The target was SsgA, a sporulation protein from actinomycetes. Its binding site was a largely hydrophobic patch of β-strands with an adjoining loop, which a nanobody engaged through all three CDRs.

Target sequence: MHHPTDPTNGCRSVREPEVLRRTLSIRVLLSADEAVQLRVRFVHDPADPLAVRMDFPGSPDDIAPWIFSRDLLYAGLRVPSGEGDVRVWPPCPCHGLGAVRILLRSSFAAAVLFVPADELREWLDETFASVPAGEESAHMSWEGPLERLLRPG

Starting nanobody: QVQLVESGGGPVEAGGSLRLSCAASGRTNSAYTFAWFRQAPGKEREFLSVLNLFFGFTSIADSVKGRFTMSRDPAKITVYLQMNGLKPEDTAVYYCAAGSPLLVLGVRSSEGYADWGQGTQVTVSS

Predicted starting complex, target first:
Amino acid sequence: MHHPTDPTNGCRSVREPEVLRRTLSIRVLLSADEAVQLRVRFVHDPADPLAVRMDFPGSPDDIAPWIFSRDLLYAGLRVPSGEGDVRVWPPCPCHGLGAVRILLRSSFAAAVLFVPADELREWLDETFASVPAGEESAHMSWEGPLERLLRPG
Amino acid sequence: QVQLVESGGGPVEAGGSLRLSCAASGRTNSAYTFAWFRQAPGKEREFLSVLNLFFGFTSIADSVKGRFTMSRDPAKITVYLQMNGLKPEDTAVYYCAAGSPLLVLGVRSSEGYADWGQGTQVTVSS
Repeated sequence: MHHPTDPTNGCRSVREPEVLRRTLSIRVLLSADEAVQLRVRFVHDPADPLAVRMDFPGSPDDIAPWIFSRDLLYAGLRVPSGEGDVRVWPPCPCHGLGAVRILLRSSFAAAVLFVPADELREWLDETFASVPAGEESAHMSWEGPLERLLRPG
Repeated sequence: QVQLVESGGGPVEAGGSLRLSCAASGRTNSAYTFAWFRQAPGKEREFLSVLNLFFGFTSIADSVKGRFTMSRDPAKITVYLQMNGLKPEDTAVYYCAAGSPLLVLGVRSSEGYADWGQGTQVTVSS
């Protein structure tokens, strides 16, 4: 039901900032030949446009989301991407599933997620439609000034 | 560091049932990975089941699938192992273990778990 005073007949206003969310069905490896299927939720907030947040709907509410670069995740659709605690590999024909692999690491533990590449790309395309590549700094006052200070001339 | 206390063990007749409890205390958070293992005399520690709260999954070893079920109390940091159709081969000391929220690869190996209970004896008579 649209607002009675809205001049756009039958349509809701799109002036509000939109956080984009997508829940995907993924597989998580327990070993070389055993996996479990579960759900993951990806979130992109235009107010923090360089980042993507990832959490797990089956987990307790007080668990902090996993955060990485939107560009890192997008690059991982095509080539190996990431460093340190987060690594992403593109789909491999040998797996036959069209899935990216995401490695999450801590000091002494690791998880490997298989995420459907087509669904992830579709969602990332939506985030780039909302905040285009190269326009992220217009939404982030902090990073713009810092980048200027760190660049030569 | 989390302290784990198992309870609910004891003697039981073959075909019977027991429910083991593992209460977690100390420096706890809701994201631990919890597992049950057992060790029969003269044997290596055997993985039985895992509950990973961070990703929200459970898994049961094939050897006990259909007879054992792992669950938790959502109001407490307490996990349970329901054991049905018990056999003399199930006689062992049963251990609760806790590990990192990201413990997924190698989750069936005892080496991944940092905190262990003292164990509770289950003895199944024929």

Numbering runs sequentially along each chain and follows no antibody scheme. All structures and outcomes here were computed, and only experiments could confirm them. Each candidate was made from, and compared with, the template, meaning the best design so far.

L103A, in CDR3, ranked about level with the starting design. The leucine had only grazed target A109, and alanine made no lasting contact. The side chain seemed dispensable, although the binder adopted a different pose.

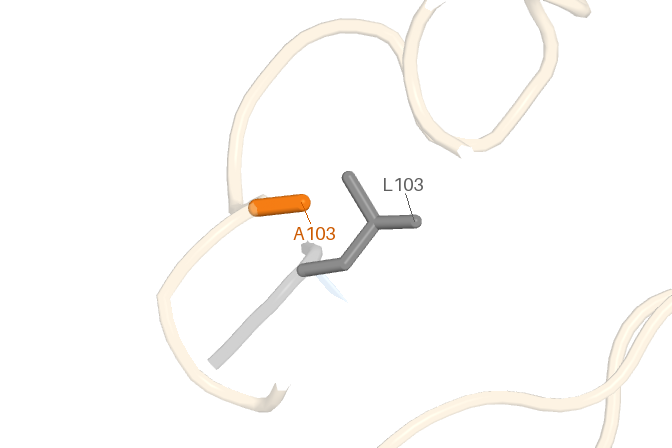
L103A, with the old binder overlaid on the new pose; close-ups show old side chains in gray, new ones in orange and any nearby target residues in blue. In every panel, a dashed line is a polar contact in that particular model; the text goes by what most predictions agree on, which may be fewer bonds.

S30R+G106P ranked far worse, and the binder could not be placed reliably. In CDR1, S30 had touched target P60 and hydrogen-bonded to D62, while G106 in CDR3 had paired with the backbone of target L30. Proline lacks an amide hydrogen and may have disrupted that pairing, but arginine could also have contributed.

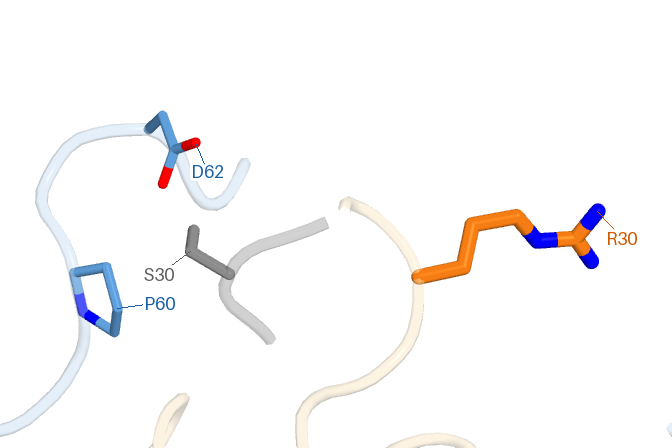
S30R overlaid on the earlier pose, beside target P60 and D62.

F54H+L103N left the ranking essentially unchanged. In CDR2, F54 had rested against target F56 and I63, with a backbone hydrogen bond to S59. Histidine kept I63 and hydrogen-bonded to target W66, suggesting that polar contact could replace some packing here. N103 still only brushed target A109.

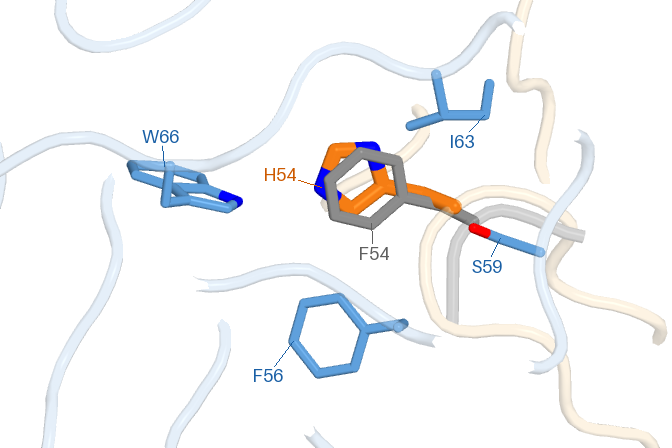
F54H among target F56, S59, I63 and W66.

The calculation strongly disfavored L53W+L102F, finding no convincing complex. L53 in CDR2 had lain against target P60, and L102 in CDR3 against target W66 and S106. Either larger ring may have crowded the interface.

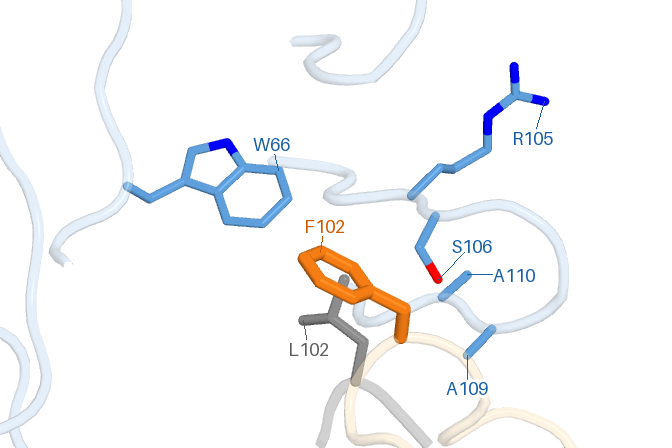
L102F overlaid on the earlier pose, near target W66, R105, S106 and A110.

R108K ranked better and became the template. Lysine preserved this CDR3 position's salt bridge to target E34, and binder L102 gained a backbone hydrogen bond with target A110. Perhaps the shorter cation let the loop settle against the strand.

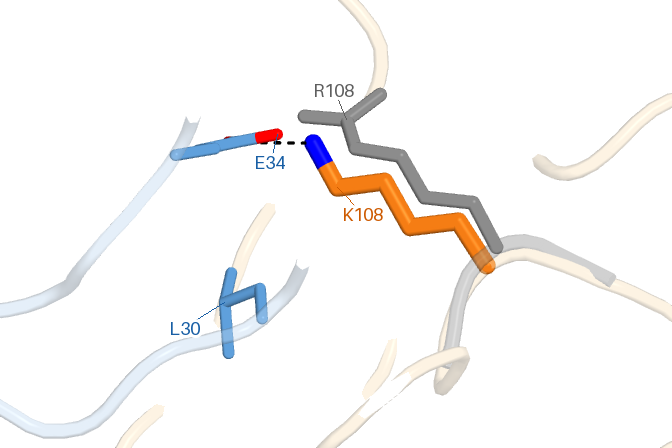
R108K beside target L30 and E34.

L53W+F55M was far inferior by the score and gave no dependable pose. Binder L53 had contacted target P60, while F55 had occupied a hydrophobic patch formed by target L38, F56 and A111. Both pairs containing L53W had now fared badly, casting suspicion on tryptophan, though losing the F55 ring could have mattered as much.

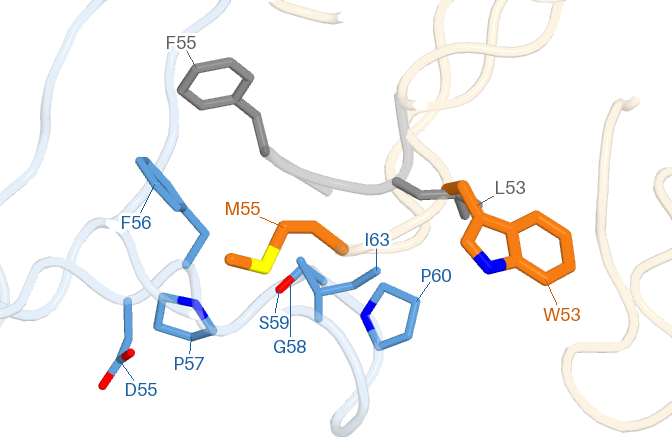
L53W+F55M overlaid on the earlier pose, along target D55 to P60 and I63.

With K108F, the modelled interaction got weaker. The ring lay against target L30, S31 and E34, but the salt bridge disappeared, as did the backbone bond from binder G106 to target L30. Extra packing apparently could not compensate.

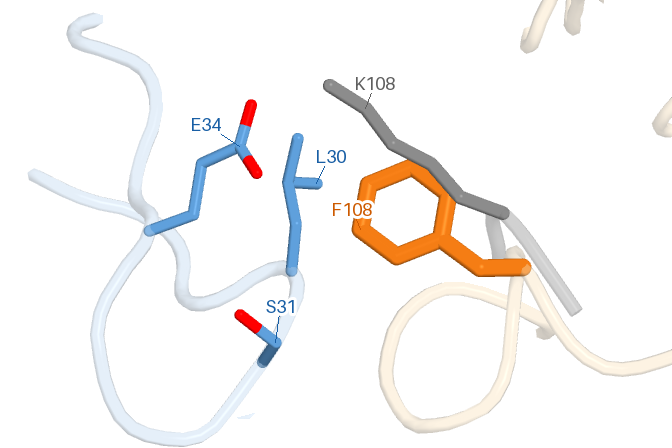
K108F against target L30, S31 and E34.

F54Y made no appreciable difference to the ranking. Tyrosine retained target F56 and I63, added S59, and hydrogen-bonded to W66 where phenylalanine had simply packed. Binder L53 meanwhile lost contact with target P60, so gains and losses may have cancelled.

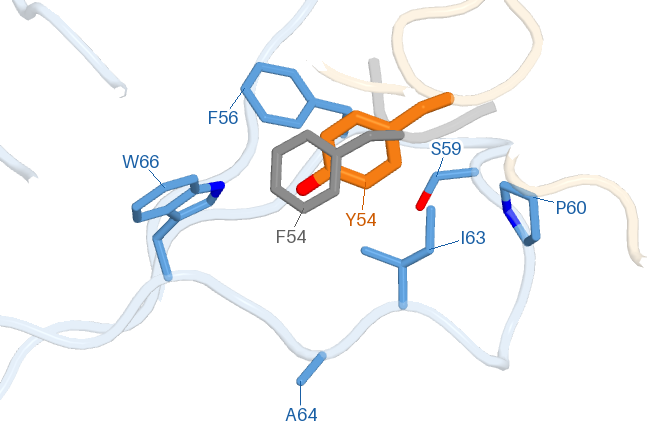
F54Y among target F56, S59, I63 and W66.

S30G+L53G was favored by the calculation, and both glycines joined K108 in the template. Binder S30 had by then no persistent contact, and L53 had leaned on target P60. Both glycines merely skimmed that proline, with G53 also near target G58 and S59. These contacts did not explain the gain, though less crowding or greater backbone freedom was plausible.

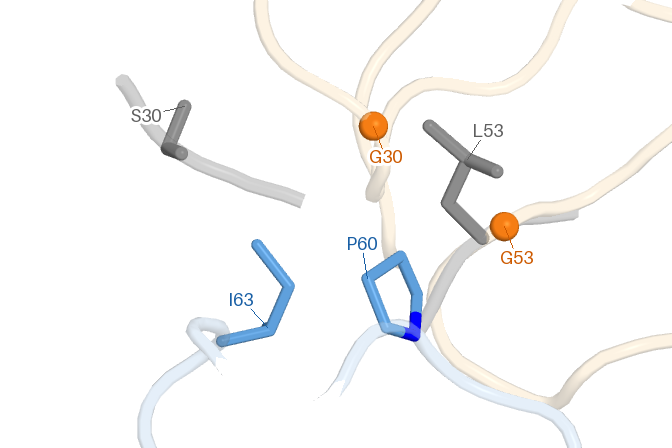
S30G+L53G near target P60 and I63.

N29F+L102G ranked far worse, leaving the binding geometry unresolved. N29 in CDR1 had only brushed target I63, whereas binder L102 had nestled among target W66, L104, R105, S106 and A109 and bonded to the A110 backbone. Removing that leucine seemed the likelier cause, although it was not tested alone.

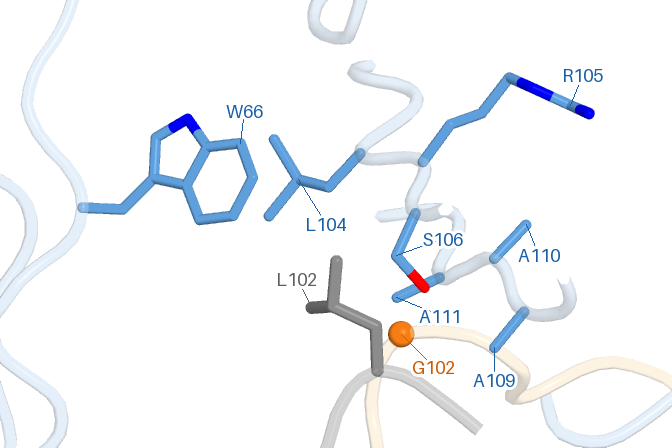
L102G overlaid on the earlier pose, with target W66, L104 to S106 and A109 to A111.

The modelled interaction became much weaker with L102I+V104P. Binder V104 had contacted target V28 and A111 and, like L102, paired with the backbone of target A110. The pose changed, leaving I102 against target L29, S31 and V112 and P104 without a stable partner. Altered branching, proline's constrained backbone or both may have spoiled the fit of CDR3.

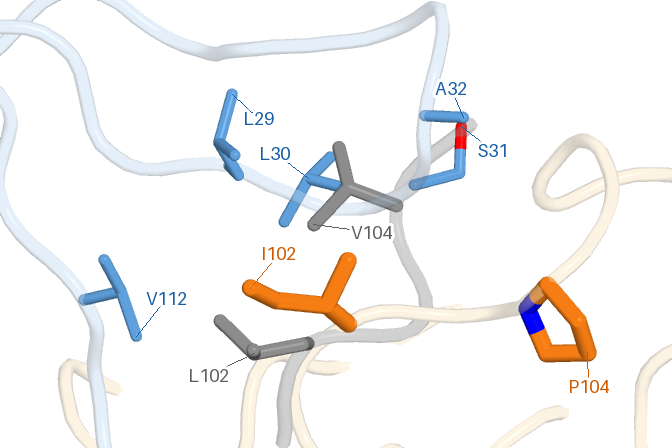
L102I+V104P near target L29 to A32 and V112, with the old binder overlaid on the new pose.

F55I+K108R was heavily disfavored and yielded no trustworthy pose. Binder F55 had packed among target L38, F56, A111 and L113, while K108 had paired with target E34. Arginine had formed that salt bridge in the starting design, so losing the aromatic ring probably did more of the damage.

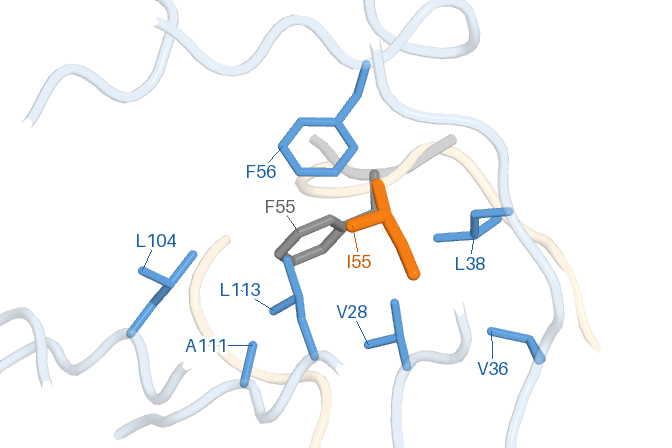
F55I overlaid on the earlier pose, among target L38, F56, A111 and L113.

G53Y+F57Y also ranked far worse, with no reliable placement. Tyrosine put bulk where G53 had skirted the target loop, and added a hydroxyl where F57 had covered target L30, V36 and L38. Crowding or burial of an unpaired polar group could each have been responsible.

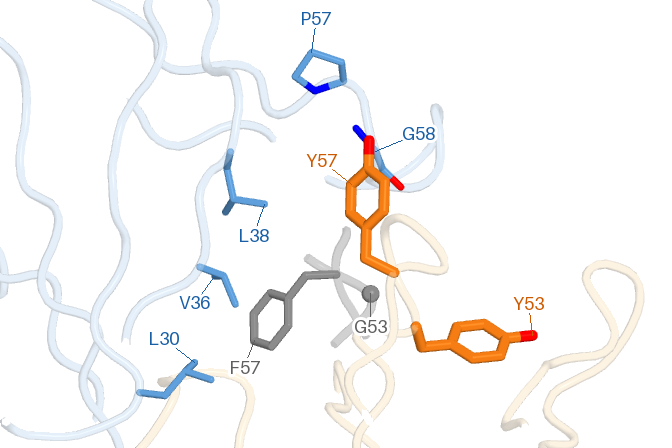
G53Y+F57Y overlaid on the earlier pose, with target L30, V36, L38, P57 and G58.

N29T+L102F was inferior by the score. Where N29 had hardly reached target I63, threonine packed against it and hydrogen-bonded to D62. F102, however, touched target I63, W66 and S106 while giving up L104, R105, A109 and the A110 backbone bond. The ring appeared to suit this recess less well than leucine.

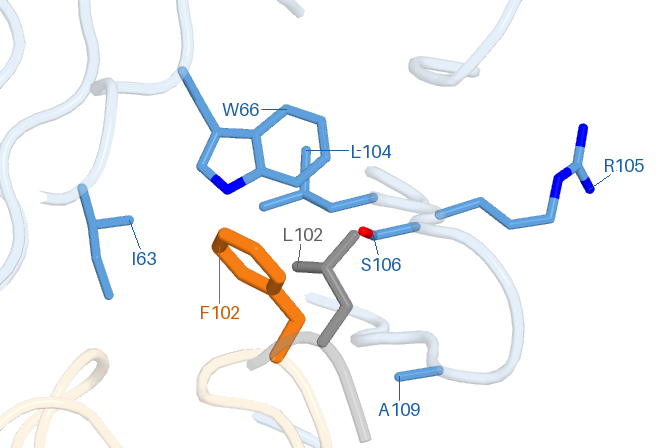
L102F among target I63, W66, L104 to S106 and A109.

The calculation strongly disfavored V104T+G106A and settled on no clear pose. Binder V104 and G106 had formed backbone bonds with target A110 and L30, respectively. Threonine would bring a hydroxyl toward nonpolar target V28 and A111, and alanine might restrict a turn that glycine allowed; the pair could not separate these effects.

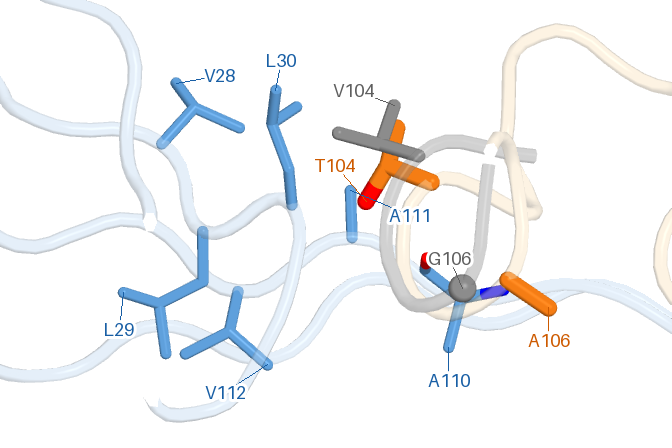
V104T+G106A overlaid on the earlier pose, with target V28 to L30 and A110 to V112.

A31Q+G56N ranked far worse. In CDR1, Q31 kept alanine's contact with target I63 and hydrogen-bonded to the A64 backbone. In CDR2, G56 had lightly touched target L38, G58 and S59, whereas asparagine bonded to the backbone of target P57. The contacts offered no clear reason for the drop.

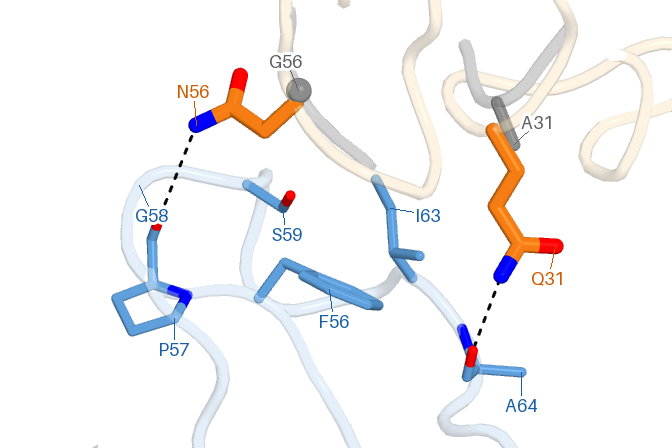
A31Q+G56N beside target F56 to S59, I63 and A64.

With F54E+S110P, the modelled interaction got stronger, and both mutations were kept. Binder position 54 exchanged packing against target F56 and I63 for a hydrogen bond to W66 and a salt bridge to R151. Neither serine nor proline at CDR3 position 110 held any lasting target contact. The charge pair was the more visible explanation, but proline might have helped by stiffening the loop.

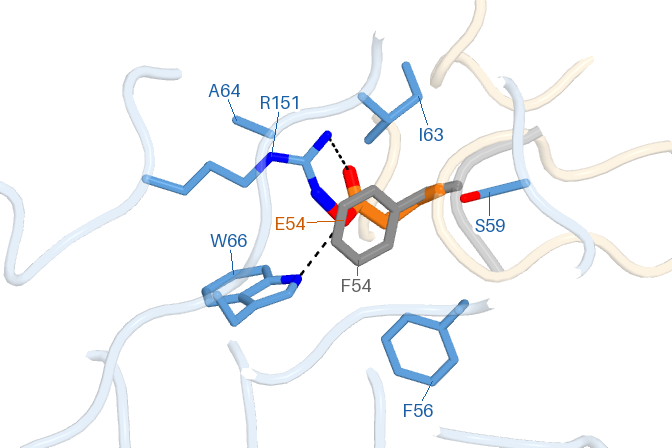
F54E with target F56, I63, W66 and R151.

That candidate, carrying S30G+L53G+F54E+R108K+S110P, was the best overall. It ranked far better than the start, and its interface was confidently predicted.

Final nanobody: QVQLVESGGGPVEAGGSLRLSCAASGRTNGAYTFAWFRQAPGKEREFLSVLNGEFGFTSIADSVKGRFTMSRDPAKITVYLQMNGLKPEDTAVYYCAAGSPLLVLGVKSPEGYADWGQGTQVTVSS

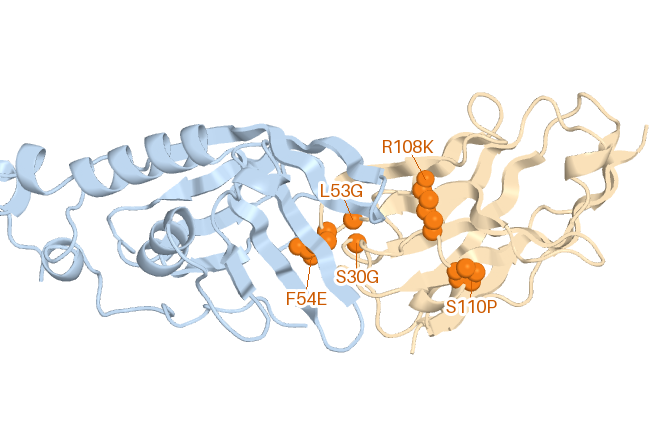
The final complex, with SsgA in pale blue, the nanobody in pale orange and side chains that differ from the start as orange spheres.

The predictions favored a binder with a hydrophobic center supported by backbone pairing and salt bridges. In CDR2, that meant phenylalanine at 55, against target F56, L104 and A111, and at 57, against target L30, V36 and L38. In CDR3, it meant leucine at 102 beside target W66, nonpolar V104, L105 and V107, and backbone bonds to target A110 and L30. Lysine was preferred to arginine or phenylalanine at binder 108, facing target E34. Binder 54 tolerated side chains able to hydrogen-bond to target W66, with glutamate, introduced alongside P110, also reaching target R151. Glycines at binder 30 and 53 were favored together, while 103 mattered little.

The calculations argued against removing the charge at binder 108. On the less certain evidence of paired mutations, they also disfavored large rings at 53, replacing F55, F57 or L102, proline or threonine at 104, enlarging G106, and larger polar residues at 31 and 56.